A valine on a helix, flanked by alanines and a leucine, formed the nonpolar centre of the site on the target, phosphocarrier protein NPr from Alphaproteobacteria. The binder was a nanobody, and residues were numbered sequentially along each chain, not by an antibody scheme. Nothing was measured experimentally; all structures and binding effects were computational predictions.

Target sequence: MQDTYSERFEIINEKGLHARAAAKLVETVERYDATAEIFKDGLQACGNSIMGLLMLAASRGTFIDVNTNGNQAKDLSEAIGVLIAARFGEDF

Starting nanobody: QLQLVESGGGLVQAGGSMRLSCAASRNVNLIHSGWHRQAPGKQRELVAKILLFWEDYADSVKGRFTISRDNTKNTVYLQMNSLKVEDTAVYYCAALTAPGYRRYWGQGTQVTVSS

Here is the predicted structure of the unmutated complex.
Amino acid sequence: MQDTYSERFEIINEKGLHARAAAKLVETVERYDATAEIFKDGLQACGNSIMGLLMLAASRGTFIDVNTNGNQAKDLSEAIGVLIAARFGEDF
Amino acid sequence: QLQLVESGGGLVQAGGSMRLSCAASRNVNLIHSGWHRQAPGKQRELVAKILLFWEDYADSVKGRFTISRDNTKNTVYLQMNSLKVEDTAVYYCAALTAPGYRRYWGQGTQVTVSS
């Protein structure tokens, strides 16, 4: 049985989901036995597509919805949440 | 309810080594954690951090300090080599955990480097 998780996150880093942040998100997704789909304002991107993620234009203060599927769907969802809460590494 | 407990601090001579430990009070995922320090009269500064698969270090400690994580023990370590008097500070462990995405701090452990 394949697990599915869904969670909404606020983008909180100054530059939003810019090129470096998107690259970290893609690398994170690729490390898990799961896939991610990311939604913003009717737009959709695969979590392993840098260009797709950039086209979401997810700026600070906006929200994204993240759906994960697979054997590590929960683990991936939590890793994405931590990455966002850590401002993609800009917070420490 | 989560507590982070630092250990391993104390007095060491310049040039020496010391390993700090930071243990979580329950089984949590420590995928974003790190060490900060605060010397008397100075602001708290980042020393080293782990975010998922990435490590980062303050310039003043690069090549001398190593951060690591043992998930089976819910513990983060800071290996400090070639210690200098200016490394004297209270060292604090910090972690951001999932779920909840809350940041937690330890109470700190004193490191004193004597010449």
């Amino acid at each position: 049985m394949q697990d599915t998780y869904s969670e909404r996150f606020e983008i909180i880093n100054e530059k939003g989901l810019h090129a470096r942040a998107a690259a970290k998100l893609v690398e994170t997704v690729e490390r898990y036995d799961a896939t991610a789909e990311i939604f913003k304002d009717g737009l959709q991107a695969c979590g392993n597509s840098i260009m797709g993620l950039l086209m979401l234009a997810a700026s600070r203060g906006t929200f994204i919805d993240v759906n994960t599927n697979g054997n590590q769907a929960k683990d991936l969802s939590e890793a994405i949440g931590v990455l966002i809460a850590a401002r993609f590494g800009e917070d420490f | 309810q989560l507590q982070l407990v630092e250990s391993g601090g104390g007095l060491v001579q310049a040039g020496g080594s010391m390993r700090l430990s930071c243990a979580a009070s329950r089984n949590v995922n420590l995928i974003h954690s790190g060490w900060h320090r605060q010397a008397p009269g100075k602001q708290r500064e980042l020393v080293a951090k782990i975010l998922l698969f990435w490590e980062d270090y303050a310039d003043s400690v690069k090549g001398r300090f190593t951060i690591s994580r043992d998930n089976t023990k819910n513990t983060v370590y800071l290996q400090m080599n070639s210690l200098k008097v200016e490394d004297t500070a209270v060292y604090y462990c910090a972690a951001l955990t999932a779920p909840g995405y809350r940041r937690y701090w330890g109470q700190g452990t004193q490191v004193t480097v004597s010449s």

The first design put threonine in place of Lys49 and leucine in place of Phe53, both in CDR2. The lysine had touched target Phe92 and hydrogen-bonded to the Gly89 backbone; the phenylalanine had rested on target Thr28, Arg31 and Tyr32. This design was predicted to bind far more loosely than the starting nanobody, which remained the running best. Of those target partners, only Phe92 and Arg31 were retained, and the binder shifted. Either shorter side chain could have been responsible.

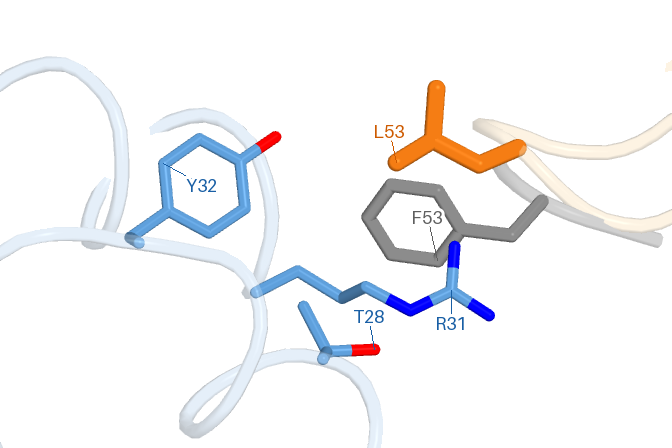
Leucine in place of Phe53 with target Thr28, Arg31 and Tyr32; close-ups show the old side chain in gray, the new in orange and target residues in blue. Each close-up shows one of several predicted models, with close polar atoms joined by dashes; the discussion ignores those that don't recur across predictions.

Next came arginine in place of Pro99, a CDR3 residue that grazed target Glu78. Predicted recognition was poorer than in the running best. The arginine formed a salt bridge with target Glu7, but binder Lys49 lost its hydrogen bond and CDR2 packing thinned. Proline may have helped by restraining its loop.

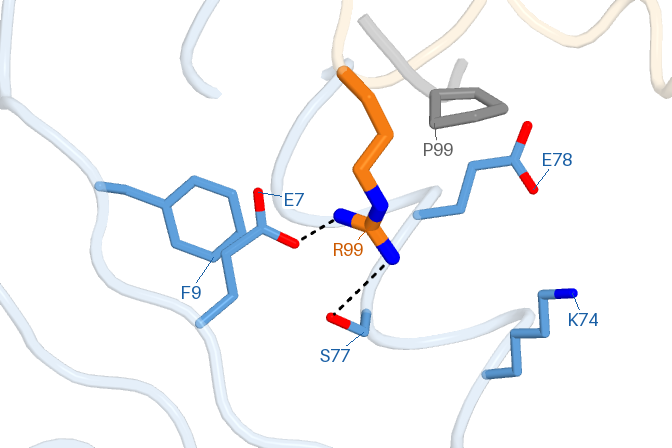
Arginine in place of Pro99, with target Glu7, Phe9, Lys74, Ser77 and Glu78.

In CDR1, tyrosine was put in place of Ser33, which had only brushed target Phe92. According to the prediction, this made the binder far worse at holding the target. The tyrosine found no lasting partner, and packing changed in CDR2 and CDR3, suggesting that its bulk disturbed the neighbouring loops.

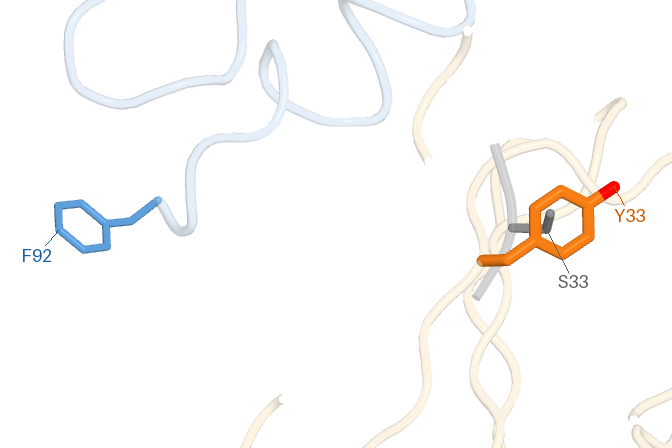
Tyrosine in place of Ser33, with target Phe92.

Leucine in place of Phe53 was then paired with tryptophan in place of Pro99, replacing the ring on target Thr28, Arg31 and Tyr32 and the proline near target Glu78. For predicted binding, the pair was highly detrimental. Leucine met target Glu27 and Arg31, while tryptophan made no stable contact. Lost aromatic packing, a less restrained CDR3, or both could account for this.

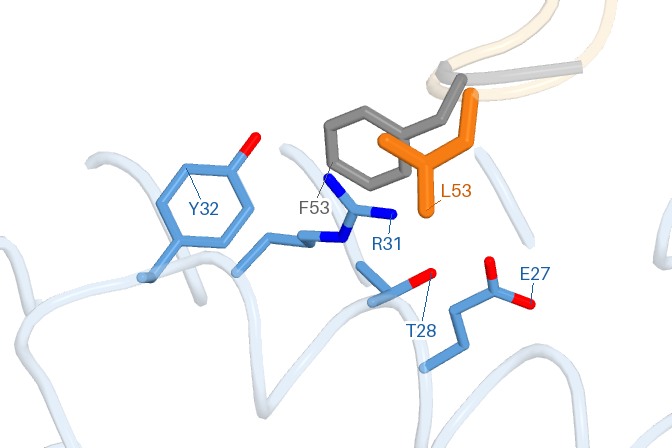
Leucine in place of Phe53, with target Glu27, Thr28, Arg31 and Tyr32.

Serine in place of Trp54 altered a CDR2 residue lying against target Lys24 and Glu27. This variant was a weaker predicted binder than the running best. Serine had no steady contact, and the binder moved on the target. The broad indole had probably steadied this edge by covering the aliphatic parts of the charged side chains.

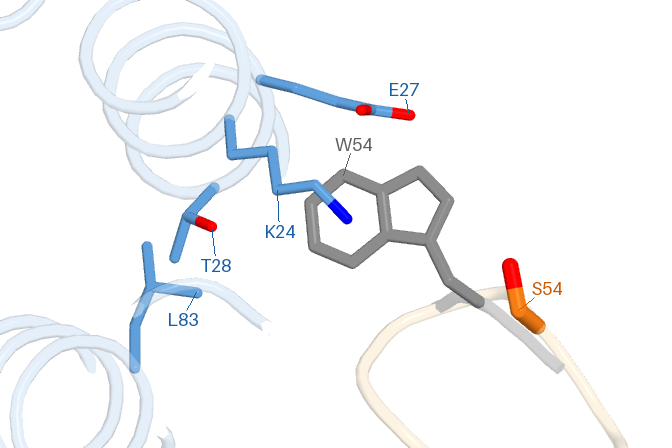
Serine in place of Trp54, with target Lys24, Glu27, Thr28 and Leu83.

Methionine in place of Ile31, which had touched target Ala79 and Val82 from CDR1, came with glutamine in place of Phe53, the ring on target Thr28, Arg31 and Tyr32. The design was computed to bind more loosely. Methionine did not settle on the target, and glutamine kept only target Arg31, so either mutation may have cost nonpolar packing.

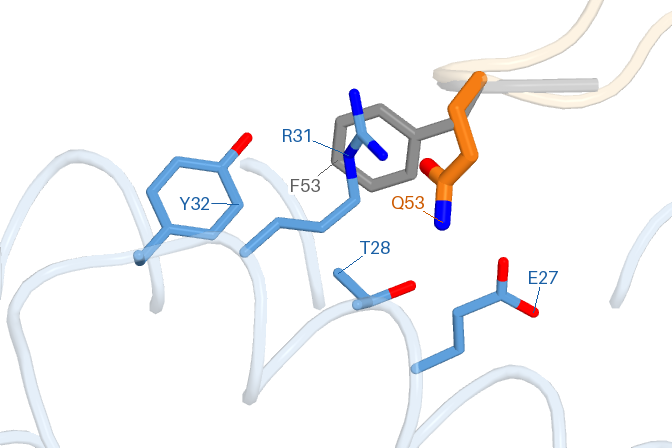
Glutamine in place of Phe53, with target Glu27, Thr28, Arg31 and Tyr32.

Another design had phenylalanine in place of both Leu51 (CDR2) and Tyr101 (CDR3). The leucine had contacted target Leu83 and Ala86; the tyrosine had hydrogen-bonded to target Glu7 and lain against Phe9, Gly81 and Val82. Modelled recognition was far poorer than in the running best. The ring at 51 additionally reached target Phe88 and Gly89, while that at 101 gained target Ala85 but lost the hydrogen bond. Crowding or the missing hydroxyl may have outweighed the wider contact.

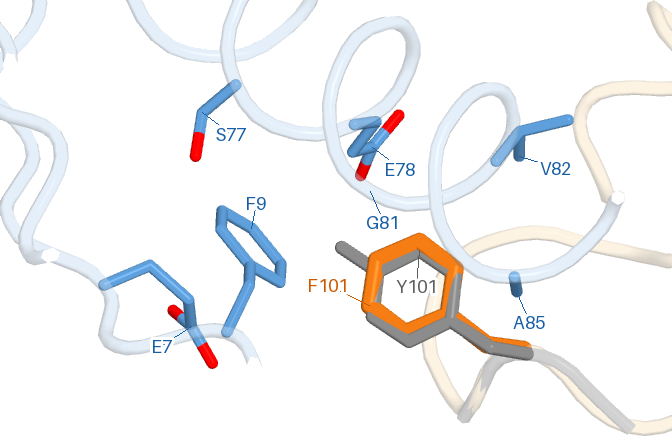
Phenylalanine in place of Tyr101, with target Glu7, Phe9, Ser77, Glu78, Gly81, Val82 and Ala85.

Tyrosine in place of His32 changed a CDR1 residue that had touched target Val82, Ala86 and Phe92 and hydrogen-bonded to Asp91. According to the prediction, this made the binder better at holding the target, and it became the running best. The tyrosine lay against target Ala86, Gly89 and Phe92 and hydrogen-bonded to the backbone of Gly89 and Asp91. Its longer reach probably suited the target's C-terminal loop.

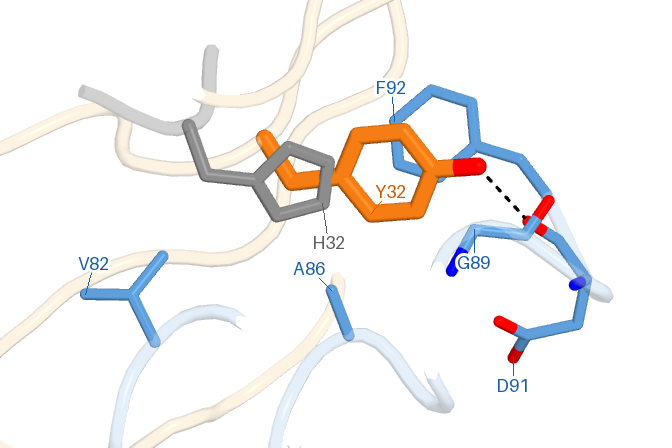
Tyrosine in place of His32, with target Val82, Ala86, Gly89, Asp91 and Phe92.

On that background, isoleucine was put in place of Leu96, a CDR3 residue resting on target Ala85 and Ala86. For predicted binding, the mutation was about neutral, and it was not kept. Isoleucine added target Val82, but binder Tyr32 lost packing against target Gly89 and Phe92, perhaps cancelling the gain.

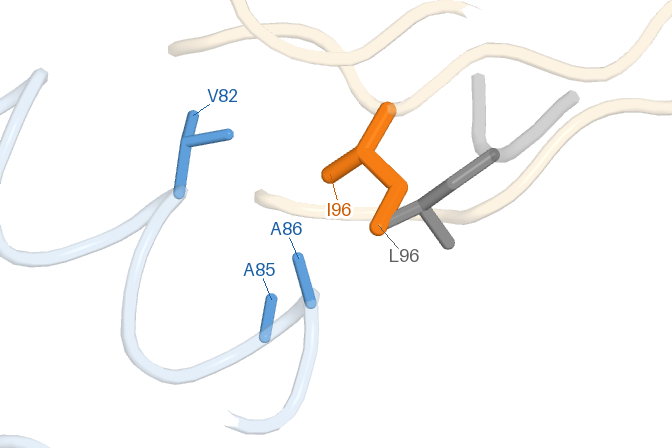
Isoleucine in place of Leu96, with target Val82, Ala85 and Ala86.

Methionine in place of binder Tyr32, which had engaged the C-terminal loop, accompanied aspartate in place of Phe53, still on target Thr28, Arg31 and Tyr32. The variant was a weaker predicted binder than the running best. Methionine touched target Gly89 and Phe92 without hydrogen bonds, and aspartate scarcely reached target Arg31. An opposite charge apparently did not substitute for the ring.

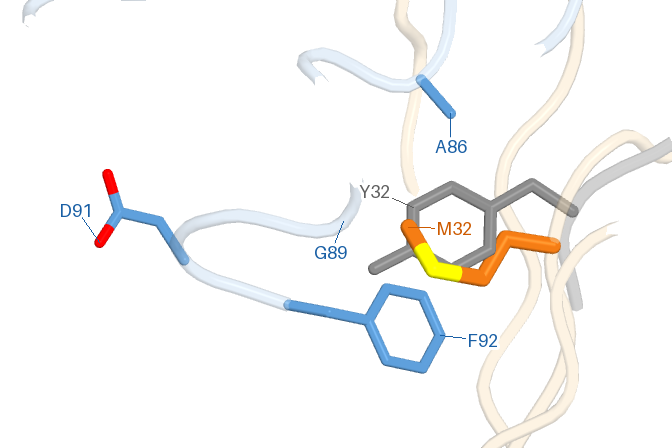
Methionine in place of binder Tyr32, with target Ala86, Gly89, Asp91 and Phe92.

In CDR2, tyrosine in place of Leu52 was combined with glutamine in place of Phe53. The leucine had covered target Ala79, Val82 and Leu83, and the phenylalanine target Thr28, Arg31 and Tyr32. This design was expected to bind more loosely. The binder shifted, with the new tyrosine against target Thr28 and Arg31 and hydrogen-bonded to target Tyr32, and glutamine hydrogen-bonded to target Glu27 and Arg31. These polar contacts seemingly failed to repay the lost hydrophobic packing.

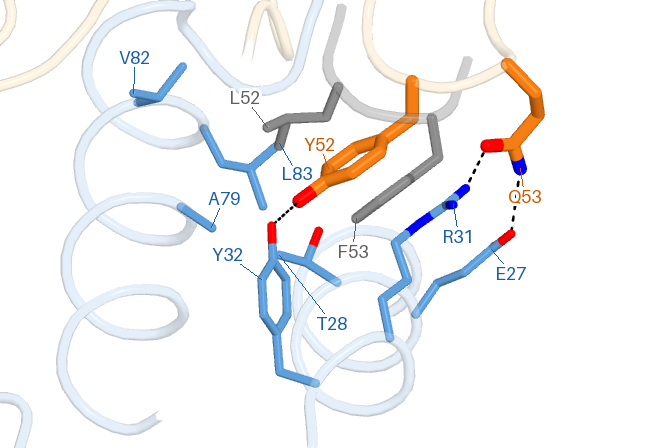
Tyrosine in place of Leu52 and glutamine in place of Phe53, with target Glu27, Thr28, Arg31, Tyr32, Ala79, Val82 and Leu83.

Methionine in place of binder Tyr32 was then tried alone, replacing the ring that touched target Ala86, Gly89 and Phe92 and bonded to the loop backbone. Predicted recognition was about equal to that of the running best, and tyrosine stayed. Methionine preserved the packing, suggesting that the hydrogen bonds were dispensable and that aspartate at 53 had caused the earlier decline.

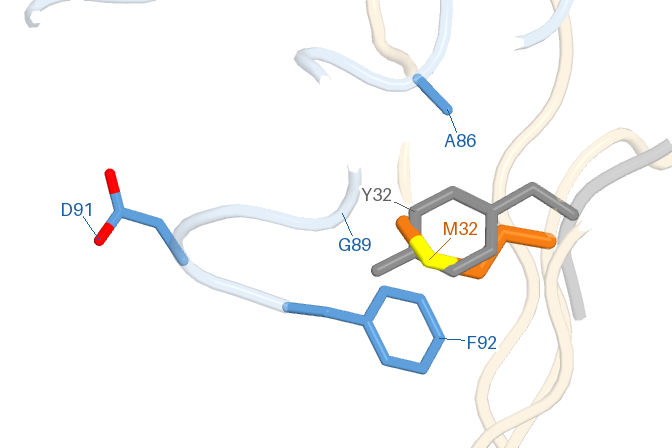
Methionine in place of binder Tyr32, with target Ala86, Gly89, Asp91 and Phe92.

Isoleucine in place of binder Tyr32 started from the same contacts. According to the prediction, it made the binder far worse at holding the target. Isoleucine retained only target Ala86, and binder Ala94 and Leu96 also lost packing. The short, β-branched side chain probably could not extend to the loop.

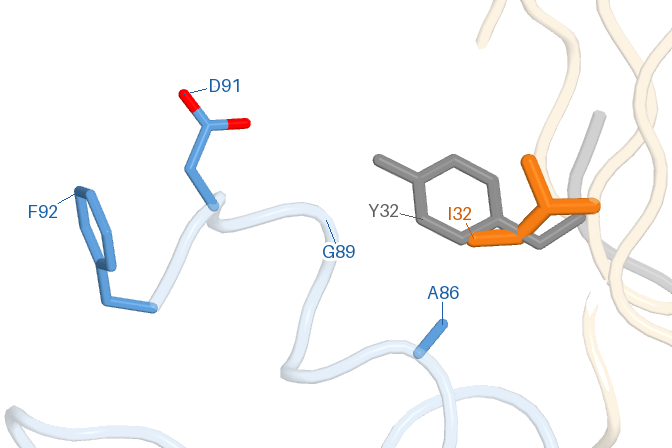
Isoleucine in place of binder Tyr32, with target Ala86, Gly89, Asp91 and Phe92.

Methionine in place of the loop-contacting binder Tyr32 was next joined by valine in place of Gly34, a CDR1 residue in marginal contact with target Phe92. For modelled binding, the pair was detrimental. Methionine met target Ala86 and Phe92, and the valine and binder Arg103 and Trp105 also gathered on Phe92. Because methionine alone was neutral, valine was the likely cause, although the contacts did not show why.

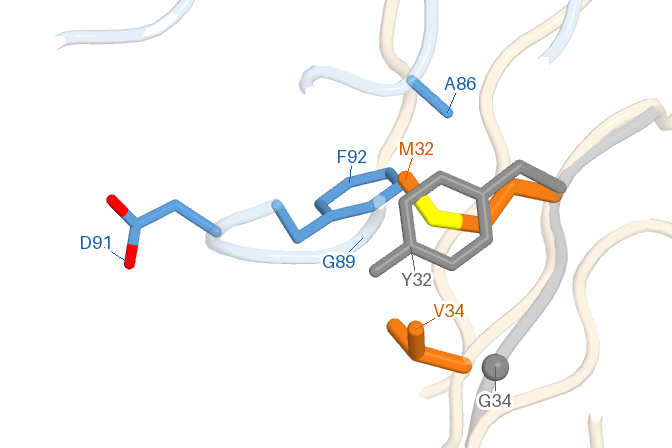
Methionine in place of binder Tyr32 and valine in place of Gly34, with target Ala86, Gly89, Asp91 and Phe92.

Proline in place of Ile31 changed a CDR1 residue that by then touched only target Val82. This variant was a stronger predicted binder than the running best and succeeded it. Proline kept that contact, while binder Leu51, Ala98 and Tyr101 picked up target Leu83, Glu78 and Phe9, respectively. A stiffer CDR1 may have seated the other loops better.

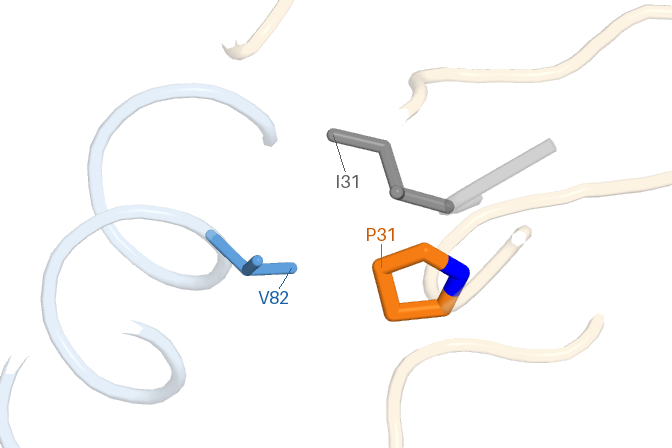
Proline in place of Ile31, with target Val82.

Tryptophan was then put in place of binder Tyr32, which at this stage touched target Ala86 and Phe92 and hydrogen-bonded to the Asp91 backbone. The design was predicted to bind more loosely. Tryptophan kept only target Ala86, and binder His36 and Ala94 lost target Phe92. The indole was perhaps too broad to fit beside the loop.

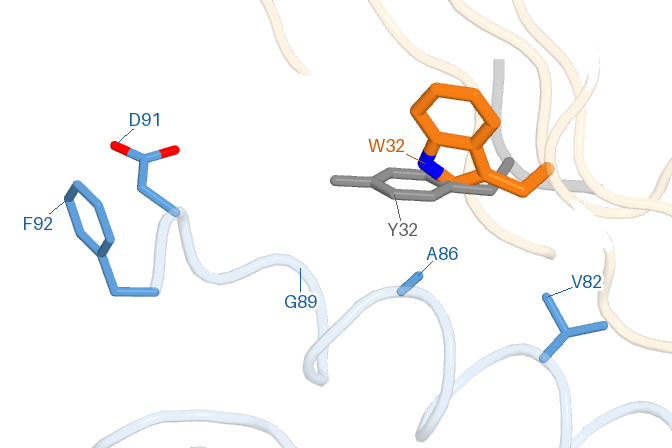
Tryptophan in place of binder Tyr32, with target Val82, Ala86, Gly89, Asp91 and Phe92.

In CDR3, isoleucine in place of Leu96 was paired with tryptophan in place of Arg103. The leucine had touched target Ala85; the arginine had hydrogen-bonded to that residue's backbone while lying near the like-charged target Arg87. Predicted recognition was improved over the running best, and both mutations were kept. Isoleucine spanned target Val82, Ala85 and Ala86, tryptophan preserved the backbone bond, and binder Tyr101 regained its bond to target Glu7, although binder Tyr32 let go of the C-terminal loop. Relief of charge repulsion was a plausible reason, since isoleucine had been neutral on an earlier background, but tryptophan was never tried alone.

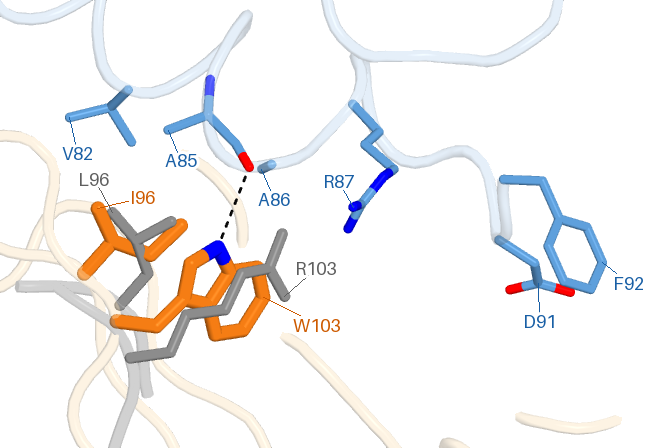
Tryptophan in place of Arg103 and isoleucine in place of Leu96, with target Val82, Ala85, Ala86, Arg87, Asp91 and Phe92.

This design, carrying Pro31, Tyr32, Ile96 and Trp103, was the best overall. It was predicted to bind far better than the starting nanobody, with a confidently modelled interface.

Final sequence: QLQLVESGGGLVQAGGSMRLSCAASRNVNLPYSGWHRQAPGKQRELVAKILLFWEDYADSVKGRFTISRDNTKNTVYLQMNSLKVEDTAVYYCAAITAPGYRWYWGQGTQVTVSS

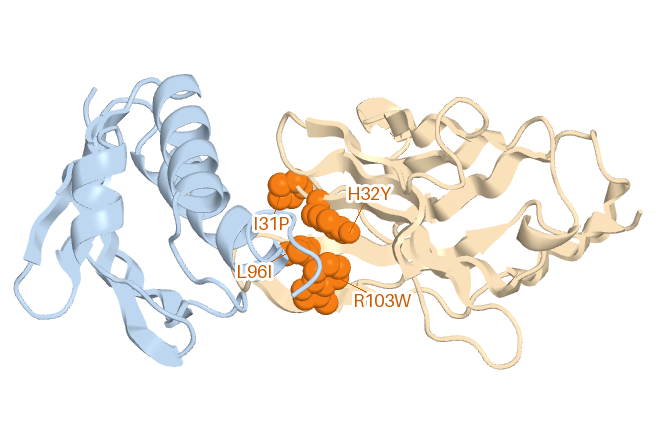
The final complex, with the target in pale blue, the binder in pale orange and side chains that differ from the start as orange spheres.

Overall, the predictions favoured compact nonpolar side chains over the target helix from Ala79 to Ala86, supplied by binder Pro31, Leu51, Leu52 and Ile96. Aromatic binder residues lined the rim: Phe53 on target Arg31 and Tyr32, Trp54 on target Lys24 and Glu27, and Tyr101 on target Phe9 with a hydrogen bond to Glu7. Binder Lys49 and an uncharged donor at 103 bonded to the target backbone. At binder position 32, the predictions favoured tyrosine or methionine over isoleucine or tryptophan. They disfavoured the bulkier residues tried at binder positions 33 and 34, and every design that gave up Phe53, Trp54 or Pro99, even when it gained a salt bridge or hydrogen bonds.